# Editing an antibody against a DUF4097 beta strand repeat protein

The target is a DUF4097 family beta strand repeat-containing protein from Streptomycetaceae, or possibly one domain of it. Its site centres on a short strand and an adjoining loop rich in valine and aspartate.

Target sequence: VGVVSRNGDTDLDLTSVPDRVDVRSQDGHVRLGLPASAYAVRTAAKKGDVTVDVVDDGTSSHSVNVRTRNGDIHISEGGTP

The binder is an antibody Fv with a heavy chain (HC) and a light chain (LC), each numbered sequentially.

Starting design: VH: QVQLVQSGAEVKKPGSSVKVSCKASGGTFSNYTISWVRQAPGQGLEWMGWIIPIFGGTNYAQKFQGRVIITADESSNTAYMELNSLKSEDTAVYYCAKSQPFYPGPPKYKGLKLLNIWGQGTMVTVSS VL: DIVLTQTPLSLPVSLGDQASISCRSSQSLLDSNGNNYLHWYLQKPGQSPKLLIYKASNRLSGVPDRFSGSGSGTDFTLKISRVEAEDLGVYFCSQADEDYRFTFGAGTKLELK

In silico complex, binder last:
């Protein structure tokens, strides 16, 4: 899953464990909901807070890369069934 | 995967100090938080403090404030815990443990608050 | 400071028994998003603690499904449906506050009768 945004918030909720997520934003908050699993997480926010409320394991085959220049990043576990 | 390897067991006299090392291998500290947790024989776990090695910020449990000094050397991927004015009740196994990245800000970075990789422990015995 | 109270402190079992361990928090661990930030560790004899369950009910990868966590707010339970020899050791519940200051329950020793 790839998303590129210039302005405006990004709100993405995934219902199955992704192999790869790549989100890039310039101005706007990023909220990403993921199924419970371990993820190889990379984040970058020049001017904004980052919350990573999922298990971050660099050896995971499930990669999550979220970048923004101005805006907060919030990565959380989505609802479980 | 990162492994945390600690220095060997030590026997100390009351009133002295101990400095335990915790080296990351198979990776780097990055902006991880390194905590120190101790366990007296037959007792539970007691959190002592943390350091964020890349930034040098620390936080100490109130019980140990003034006696514990936690430091890190990013170039060698090693964190240290020094406990001063040792007493017999400081006899314990001392663990280092790593959590997901945390930085109090600004900007704030909050990882999931758990200790998912632990060192093997260092026995410190304080006796006359 | 948040206090975690575990019961029982010692839990003698036979292999194959169901085991149940309680952890009570002096303050709610439930956040506004419905997550309970209570975690369970197992310390086997002679070993460092290892994470088993995070956020009250999620098994870490590789943890057998005979382990289940439940509860919300201030009352939490870890259950083992059929105890095996490798499950023996001391179980700790844990939480951390907004400043990442950790606290642990006193531990529950799961041991053979």
């Amino acid at each position: 899953v790839g998303v590129v945004s210039r302005n405006g918030d990004t709100d993405l909720d995934l219902t199955s464990v992704p192999d790869r997520v790549d989100v890039r934003s310039q101005d706007g908050h990023v909220r990403l909901g993921l199924p419970a699993s371990a993820y190889a997480v990379r984040t970058a926010a020049k001017k904004g807070d980052v919350t990573v409320d999922v298990v971050d394991d660099g050896t995971s085959s499930h990669s999550v890369n979220v970048r923004t220049r101005n805006g907060d990043i919030h990565i959380s576990e989505g609802g479980t069934p | 995967q990162v492994q945390l390897v600690q220095s060997g067991a030590e026997v100390k006299k009351p009133g002295s100090s101990v400095k335990v090392s915790c080296k990351a291998s198979g990776g780097t500290f990055s902006n991880y938080t390194i905590s120190w947790v101790r366990q007296a024989p037959g007792q539970g776990l007691e959190w002592m403090g943390w350091i964020i090695p890349i930034f040098g910020g620390t936080n100490y449990a109130q019980k140990f404030q003034g006696r514990v000094i936690i430091t890190a050397d990013e170039s060698s991927n090693t964190a240290y815990m020094e406990l001063n004015s040792l007493k017999s009740e400081d006899t314990a196994v001392y663990y280092c443990a790593k959590s997901q990245p945390f930085y109090p800000g600004p900007p704030k970075y909050k990882g999931l608050k758990l200790l998912n990789i632990w060192g093997q422990g260092t026995m410190v015995t304080v006796s006359s | 400071d948040i206090v975690l109270t575990q019961t029982p402190l010692s839990l003698p079992v036979s292999l194959g028994d169901q085991a149940s361990i309680s952890c009570r928090s002096s303050q709610s661990l439930l956040d506004s998003n419905g997550n309970n930030y209570l975690h369970w560790y197992l310390q086997k004899p002679g070993q460092s603690p290892k994470l088993l369950i995070y956020k009250a009910s999620n098994r870490l990868s590789g943890v057998p499904d005979r382990f289940s966590g439940s509860g919300s707010g201030t009352d939490f339970t870890l259950k083992i449906s059929r105890v095996e020899a490798e499950d023996l050791g001391v179980y700790f519940c844990s939480q951390a506050d907004e400043d990442y200051r950790f606290t642990f329950g006193a531990g529950t020793k799961l041991e053979l009768k």

All structures and binding outcomes here are computed predictions, not measurements.

In the starting model, the backbones of HC K108, K110 and L112 in CDR-H3 hydrogen-bond to target V50 and V52, much as neighbouring strands pair. LC Y37, Y54 and K55 engage the target's acidic D53 and E77. Each round edits the best design so far, called the incumbent.

## Round 1: HC G111R with LC N33R, Y37V and Y54F

Do these edits do anything to binding at all?

Prediction: Yes, they weaken it greatly. The incumbent's LC Y37 and Y54 hydrogen-bond to target D53 and E77 respectively, while HC G111 and LC N33 only graze the target. Valine and phenylalanine lack tyrosine's hydroxyl, a plausible cost, but the variant cannot be placed reliably enough to tell.

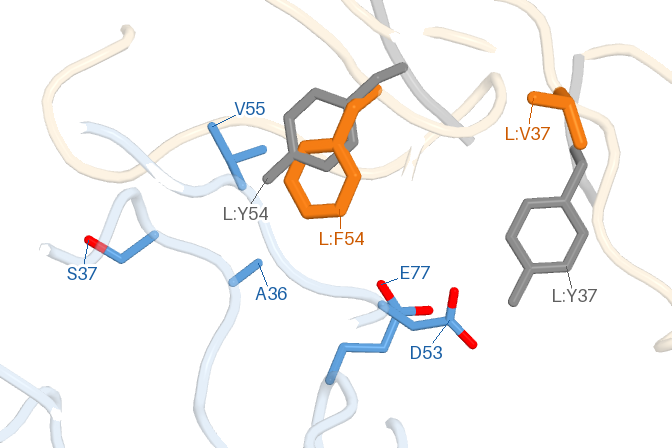
LC Y54F and Y37V near target D53, V55 and E77, with old side chains gray, new ones orange and target residues blue. Here and below, any dashes link polar atoms that lie close in one sampled model; the discussion ignores those that don't recur across predictions.

## Round 2: HC Q100V and Y109M with LC Y54D and N58Y

Does this variant gain or lose affinity compared with the incumbent?

Prediction: It loses a great deal, and its position is uncertain. The edits remove side chains that hydrogen-bond to the target's loop backbone (HC Q100), T43 (HC Y109) and E77 (LC Y54). Aspartate at LC 54 may also repel target E77.

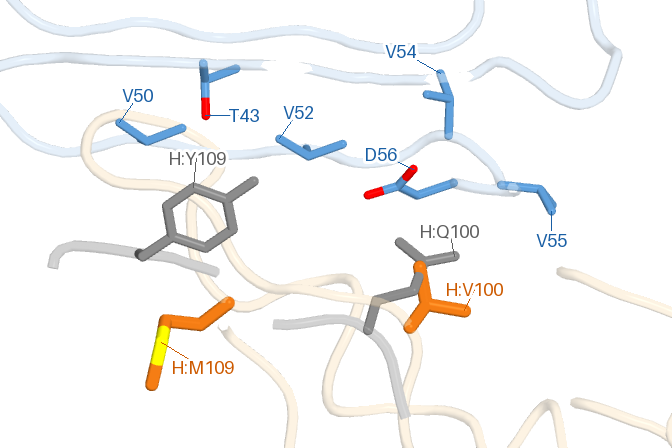
HC Q100V and Y109M, overlaid on the incumbent's pose, near target T43, V50, V54 and D56.

## Round 3: HC Y109N and L112F with LC Y37I

Do these edits make the association less stable?

Prediction: Yes, far less stable, with no dependable bound structure. Asparagine may cover target V50 and V52 less well than HC Y109, and phenylalanine may crowd the spot where HC L112 meets target V54 and V55. LC I37 cannot keep the side-chain hydrogen bond to target D53.

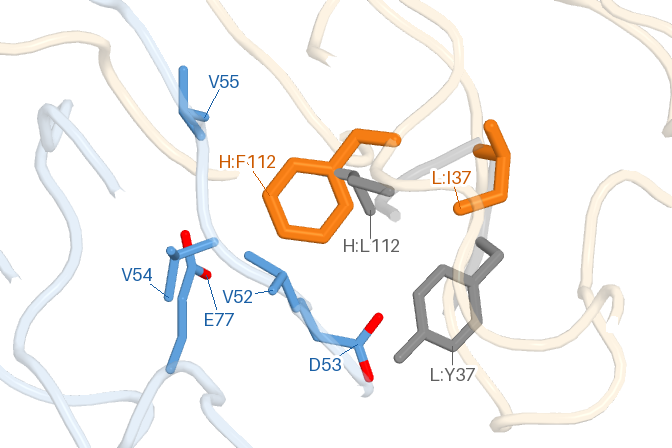
HC L112F and LC Y37I near target V52, D53, V54 and V55.

## Round 4: HC F55Y, Y109H and K110L with LC N33W

Should we expect these edits to leave binding intact, or change it?

Prediction: Change it, for the better, and all four carry forward. HC H109 retains contact with target V50 but gives up T43 and V52. HC L110 keeps its backbone bonds while losing contact with target T51. Neither HC Y55 nor LC W33 touches the target steadily. Elsewhere, HC P107 meets target G48 and LC N58 hydrogen-bonds to target E77. A shifted fit may explain the gain, but no single edit can be credited.

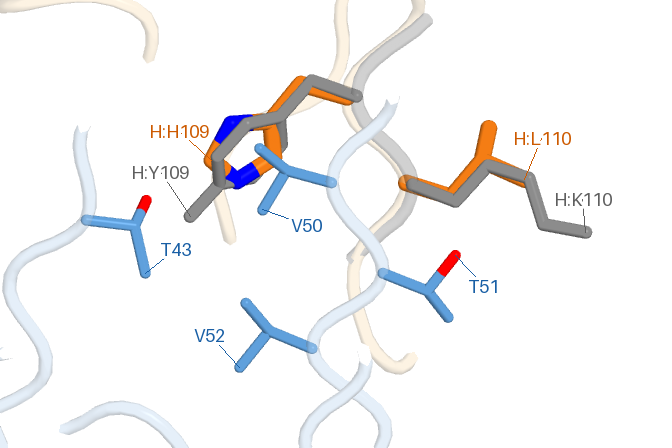
HC K110L and Y109H beside target T43, V50, T51 and V52.

## Round 5: HC P101T and L114Q with LC L60T and S61I

How do these edits affect recognition of the target?

Prediction: Recognition suffers badly. In the incumbent, LC L60 rests against target V55 and HC L114 brushes it. Making both leucines polar may deprive that valine of hydrophobic cover, although the new contacts are unresolved.

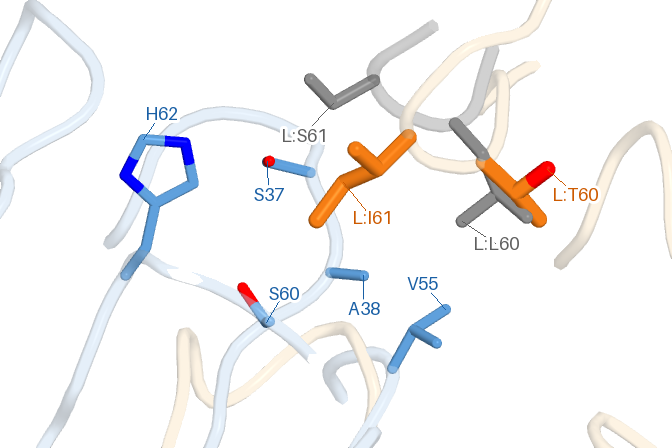
LC L60T and S61I, overlaid on the incumbent's pose, near target S37, A38 and V55.

## Round 6: HC P107M with LC N35Y, Y54F and S61R

Does this combination make any difference to binding?

Prediction: Yes, it weakens it sharply, leaving no trustworthy pose. HC P107 lies against target G48, and replacing its rigid ring may loosen CDR-H3. LC Y54F again removes the hydroxyl that can bond to target E77.

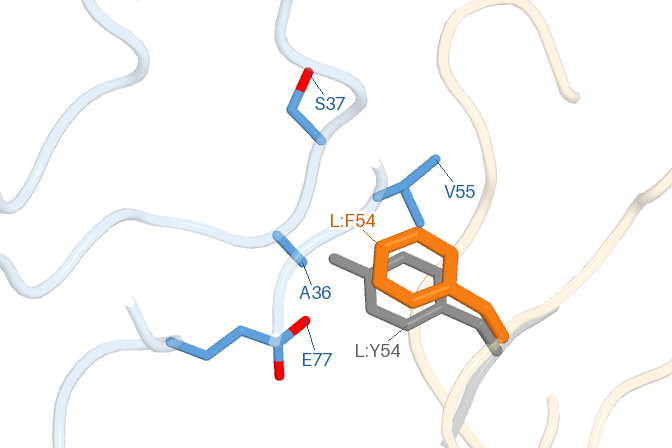
LC Y54F, overlaid on the incumbent's pose, near target A36, V55 and E77.

## Round 7: HC K108R, L114W and I117L with LC R59Y

Is affinity gained or lost here?

Prediction: Much is lost. HC K108 bonds to target D49 and V50 through its backbone, HC L114 skims target V55, and the other two positions make no lasting contact. Arginine preserves the charge, so added bulk there or at HC 114 may be responsible, but no reliable structure shows this.

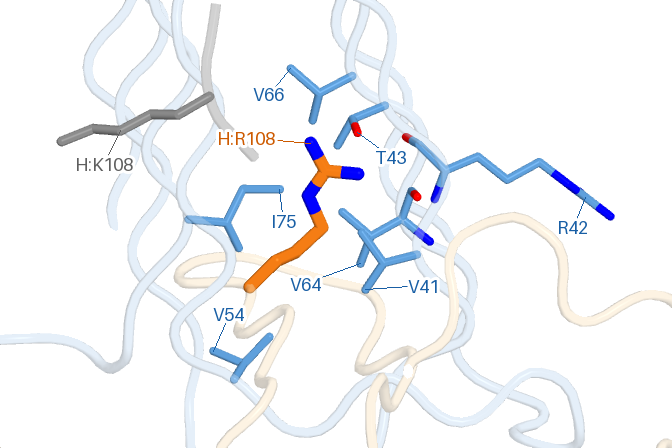
HC K108R, overlaid on the incumbent's pose, with target V41, R42, T43 and V54.

## Round 8: HC L112F with LC N35R, Y54T and R59I

Does this set destabilise the complex?

Prediction: Yes, severely, and the binder's placement becomes unclear. HC L112 and LC Y54 both touch target V55 in the incumbent. Enlarging one and shortening the other could spoil that shared fit, and threonine probably cannot reach target E77.

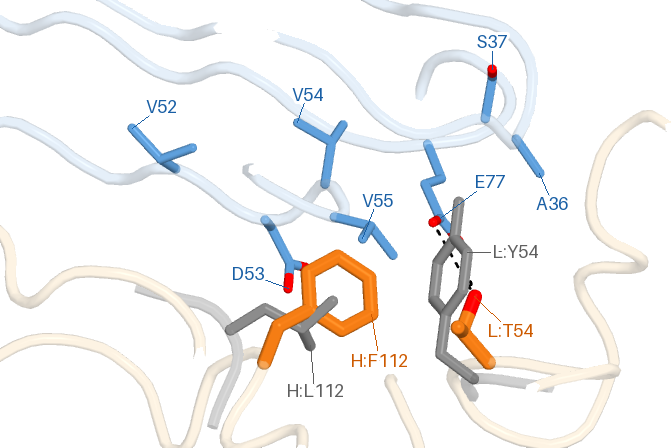
HC L112F and LC Y54T near target V54, V55 and E77.

## Round 9: HC L114T with LC Y54R and L60F

Should binding stay as it is, or change?

Prediction: It changes for the worse. LC R54 and F60 both keep contact with target V55, and the arginine forms a salt bridge with target E77. However, HC T114 loses its faint contact, HC Q1 leaves target T59, and HC L112 loses its backbone bond to target V52. The new charge pair apparently cannot offset the other changes.

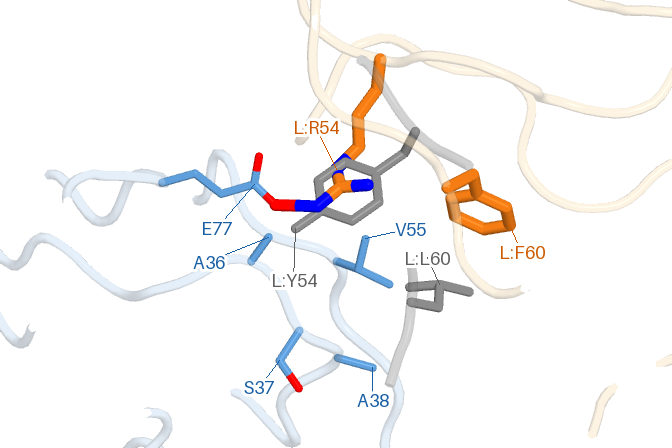
LC Y54R and L60F near target A36, V55 and E77.

## Round 10: HC K113R

What does HC K113R do to recognition?

Prediction: Recognition improves, and the edit joins the incumbent. Neither lysine nor arginine at this CDR-H3 position contacts the target steadily. LC W33 now meets target R31 and H74, but the HC L112 backbone bond and the salt bridge from LC K55 to target D53 disappear, and LC D31 approaches that same acid. These mixed changes do not explain the gain, which may be indirect.

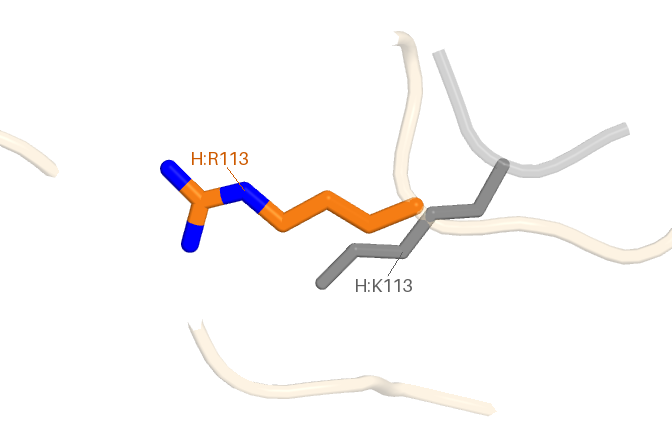
HC K113R, with no target residue close enough to be drawn.

## Round 11: HC L112I

Does HC L112I affect binding at all?

Prediction: Yes, it weakens it. Like leucine, isoleucine touches target D53, V54 and V55. It even restores the backbone bond to target V52, while LC K55 gains salt bridges to target D53 and E77. The contacts therefore do not account for the loss. Branching closer to the backbone may fit less comfortably.

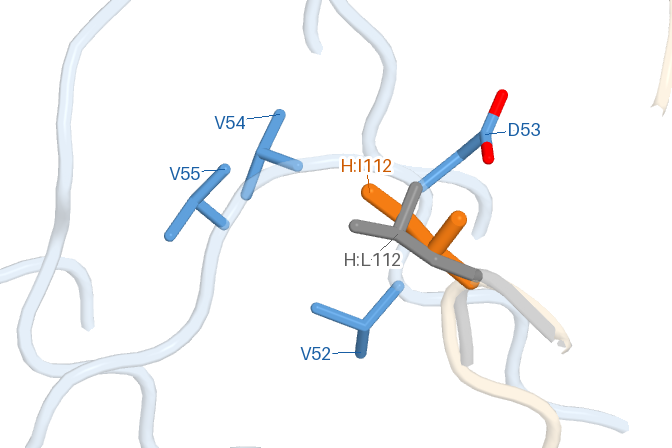
HC L112I beside target V52, D53, V54 and V55.

## Round 12: HC K108H

Does the HC K108H variant gain or lose affinity?

Prediction: It loses heavily and cannot be positioned with confidence. HC K108 bonds to target D49 and V50 through its backbone, yet this lone edit shows that the side chain matters in the model. A flexible, positive lysine may suit the acidic target D49 better than a mostly neutral ring.

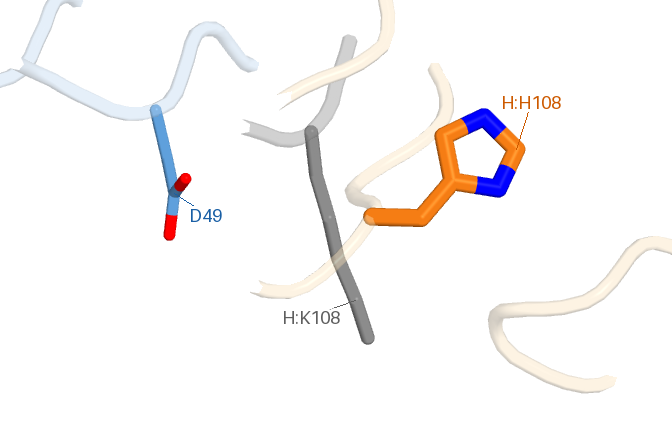
HC K108H, overlaid on the incumbent's pose, beside target D49.

## Round 13: HC P101A and L110I with LC Y37E

Is the association less stable with these edits?

Prediction: No, it becomes more stable, and all three carry forward. HC I110 keeps the backbone bonds to target V50 and V52 and adds contact with T51. Isoleucine's preference for strands may help. HC A101, like the proline, only grazes target D56. HC L112 regains its backbone bond, and LC K55 pairs with target E77. LC E37 trades a hydrogen bond to target D53 for a close approach of like charges, so it may be merely tolerated. The gain belongs to the set.

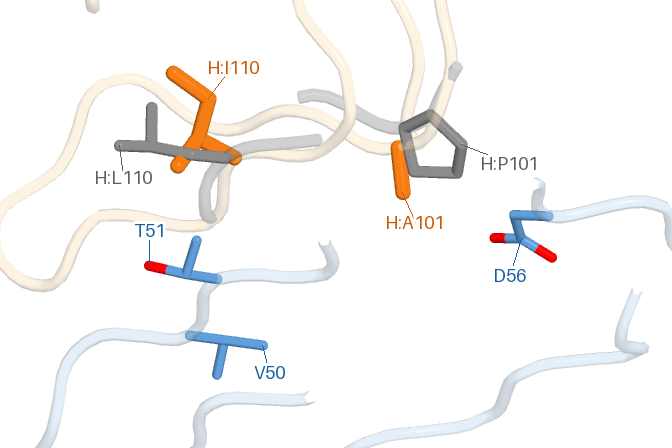
HC L110I and P101A near target V50, T51 and D56.

## Round 14: HC N116D with LC W33Y, Y54D and N58F

Will these edits preserve binding, or alter it?

Prediction: Alter it, much for the worse, with no clear bound arrangement. LC W33 now lies against target T51 and H74, which a smaller ring may cover less well. The new aspartates could also face repulsion, HC D116 from target D56 and LC D54 from target E77.

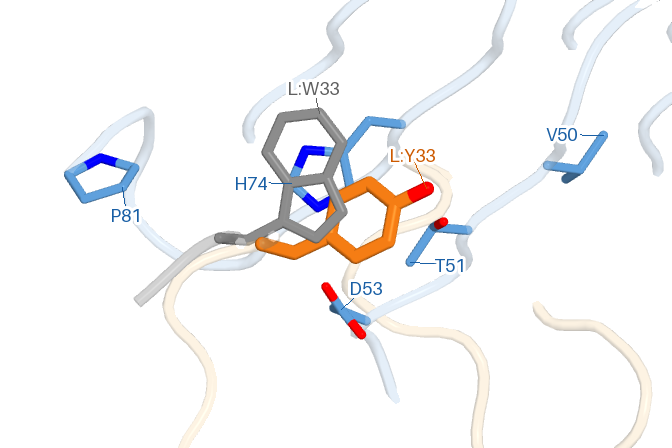
LC W33Y, overlaid on the incumbent's pose, near target T51, D53 and H74.

## Round 15: LC W33N

How well does the binder recognise the target after LC W33N?

Prediction: Far less well. Restoring the original asparagine in CDR-L1 keeps contact with target H74 but loses T51. Added contacts from HC Q100 to target V55 and from HC K108 to target D49 do not compensate. Tryptophan's broad ring probably helps by spanning both target side chains.

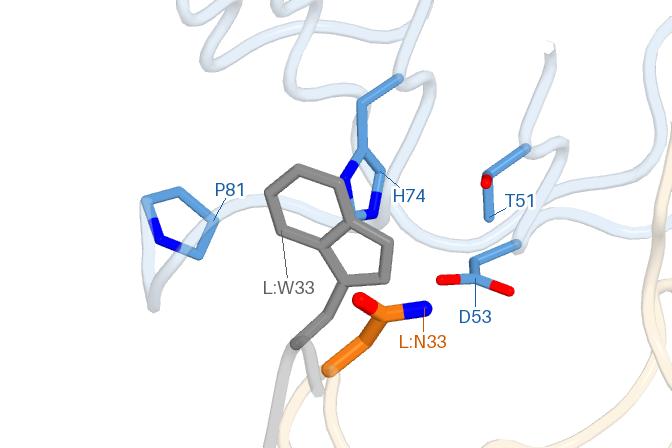
LC W33N near target T51, D53, H74 and P81.

## Round 16: HC Q100N, P107R and L112Y with LC W33N

Do these edits have any effect on binding?

Prediction: Yes, they weaken it greatly, and the new contacts cannot be determined. LC W33N is costly even alone. In addition, HC N100 may fall short of the target backbone, HC R107 may disturb the contact with target G48, and HC Y112 may crowd target V54 and V55.

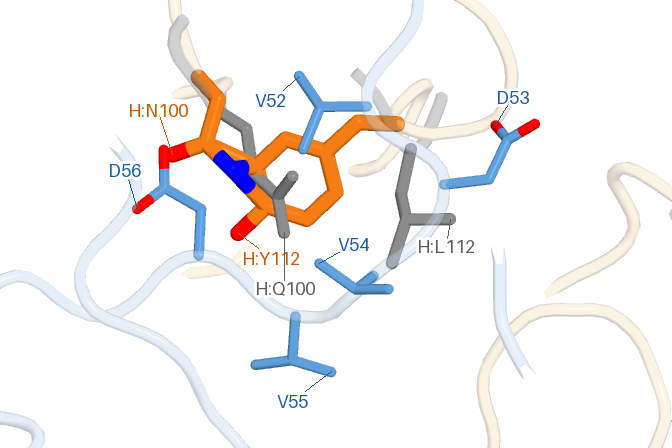
HC L112Y and Q100N, overlaid on the incumbent's pose, near target V52 through D56.

## Round 17: HC Q100Y

Does HC Q100Y raise or lower affinity?

Prediction: Neither; affinity is about the same, and the incumbent stays. Tyrosine still touches target D56 but lacks glutamine's hydrogen bonds to the backbone of target V54 and D56. LC K55 also loses its salt bridge to target E77. These bonds appear dispensable, perhaps because the ring's packing compensates.

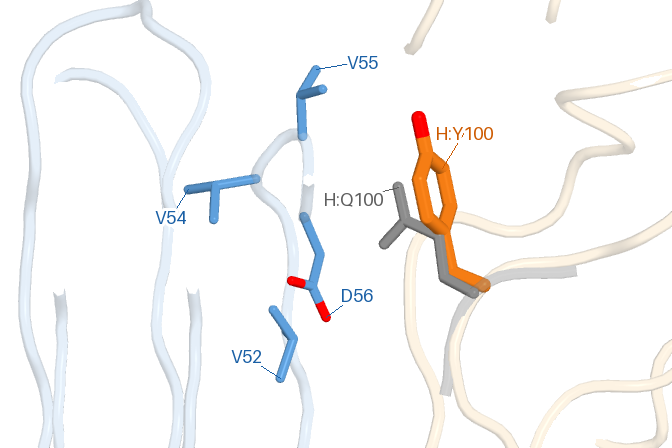
HC Q100Y near target V54, V55 and D56.

## Round 18: HC L112A with LC Y54L and L60I

Should we expect binding to hold steady, or change?

Prediction: It changes greatly for the worse, with no reliable pose. All three original residues touch target V55. Alanine removes much of that cover, isoleucine reshapes it, and leucine at LC 54 cannot supply tyrosine's hydrogen bond to target E77. Any of these could contribute.

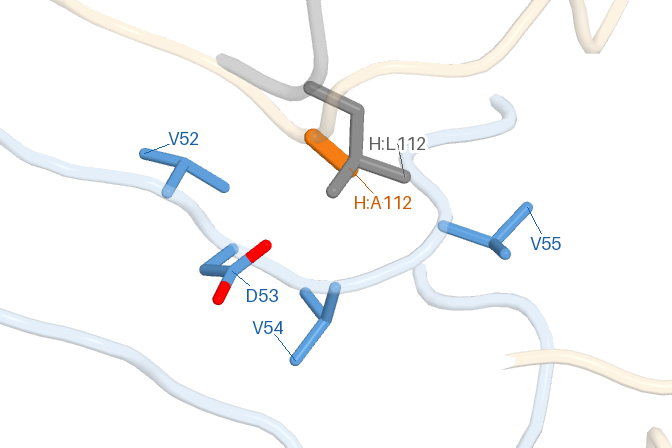
HC L112A beside target V52, D53, V54 and V55.

## The final design

The best design is the round 13 variant, predicted to bind far better than the start. It carries HC F55Y, P101A, Y109H, K110I and K113R with LC N33W and Y37E.

Final sequence: VH: QVQLVQSGAEVKKPGSSVKVSCKASGGTFSNYTISWVRQAPGQGLEWMGWIIPIYGGTNYAQKFQGRVIITADESSNTAYMELNSLKSEDTAVYYCAKSQAFYPGPPKHIGLRLLNIWGQGTMVTVSS VL: DIVLTQTPLSLPVSLGDQASISCRSSQSLLDSWGNNELHWYLQKPGQSPKLLIYKASNRLSGVPDRFSGSGSGTDFTLKISRVEAEDLGVYFCSQADEDYRFTFGAGTKLELK

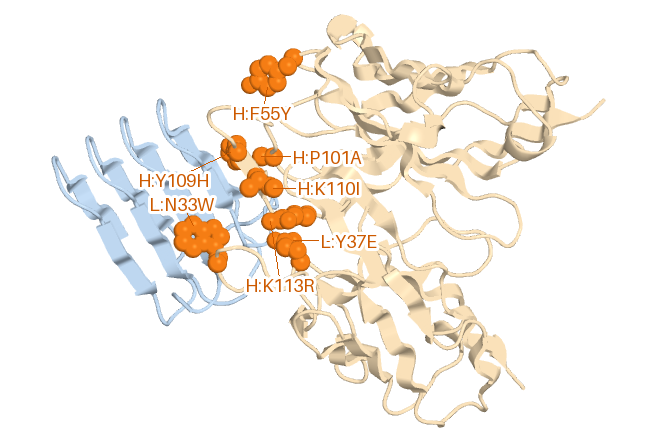
The final complex, with the target pale blue, the binder pale orange and side chains that differ from the start as orange spheres.

## What this target wants from a binder

The predictions favor a CDR-H3 that pairs backbone to backbone with target V50 and V52 through HC 108, 110 and 112. Single edits support lysine over histidine at HC 108, leucine over isoleucine at HC 112, and arginine over lysine at HC 113, the last without steady contact. Isoleucine at HC 110 fits against target T51, though its benefit is never isolated. HC 100 accepts glutamine or tyrosine.

On the light chain, they favor tryptophan at LC 33, spanning target T51 and H74. The best model also covers target V55 with LC Y54, LC L60 and HC L112, and offers target E77 a hydrogen bond from LC Y54 and a positive charge from LC K55.

They argue against shrinking LC 33, changing the size of HC 112, or replacing LC Y54, although the evidence for the latter two comes only from combined edits. They also caution against choosing a side chain just for an extra hydrogen bond or salt bridge, since a variant can gain both and still lose predicted affinity.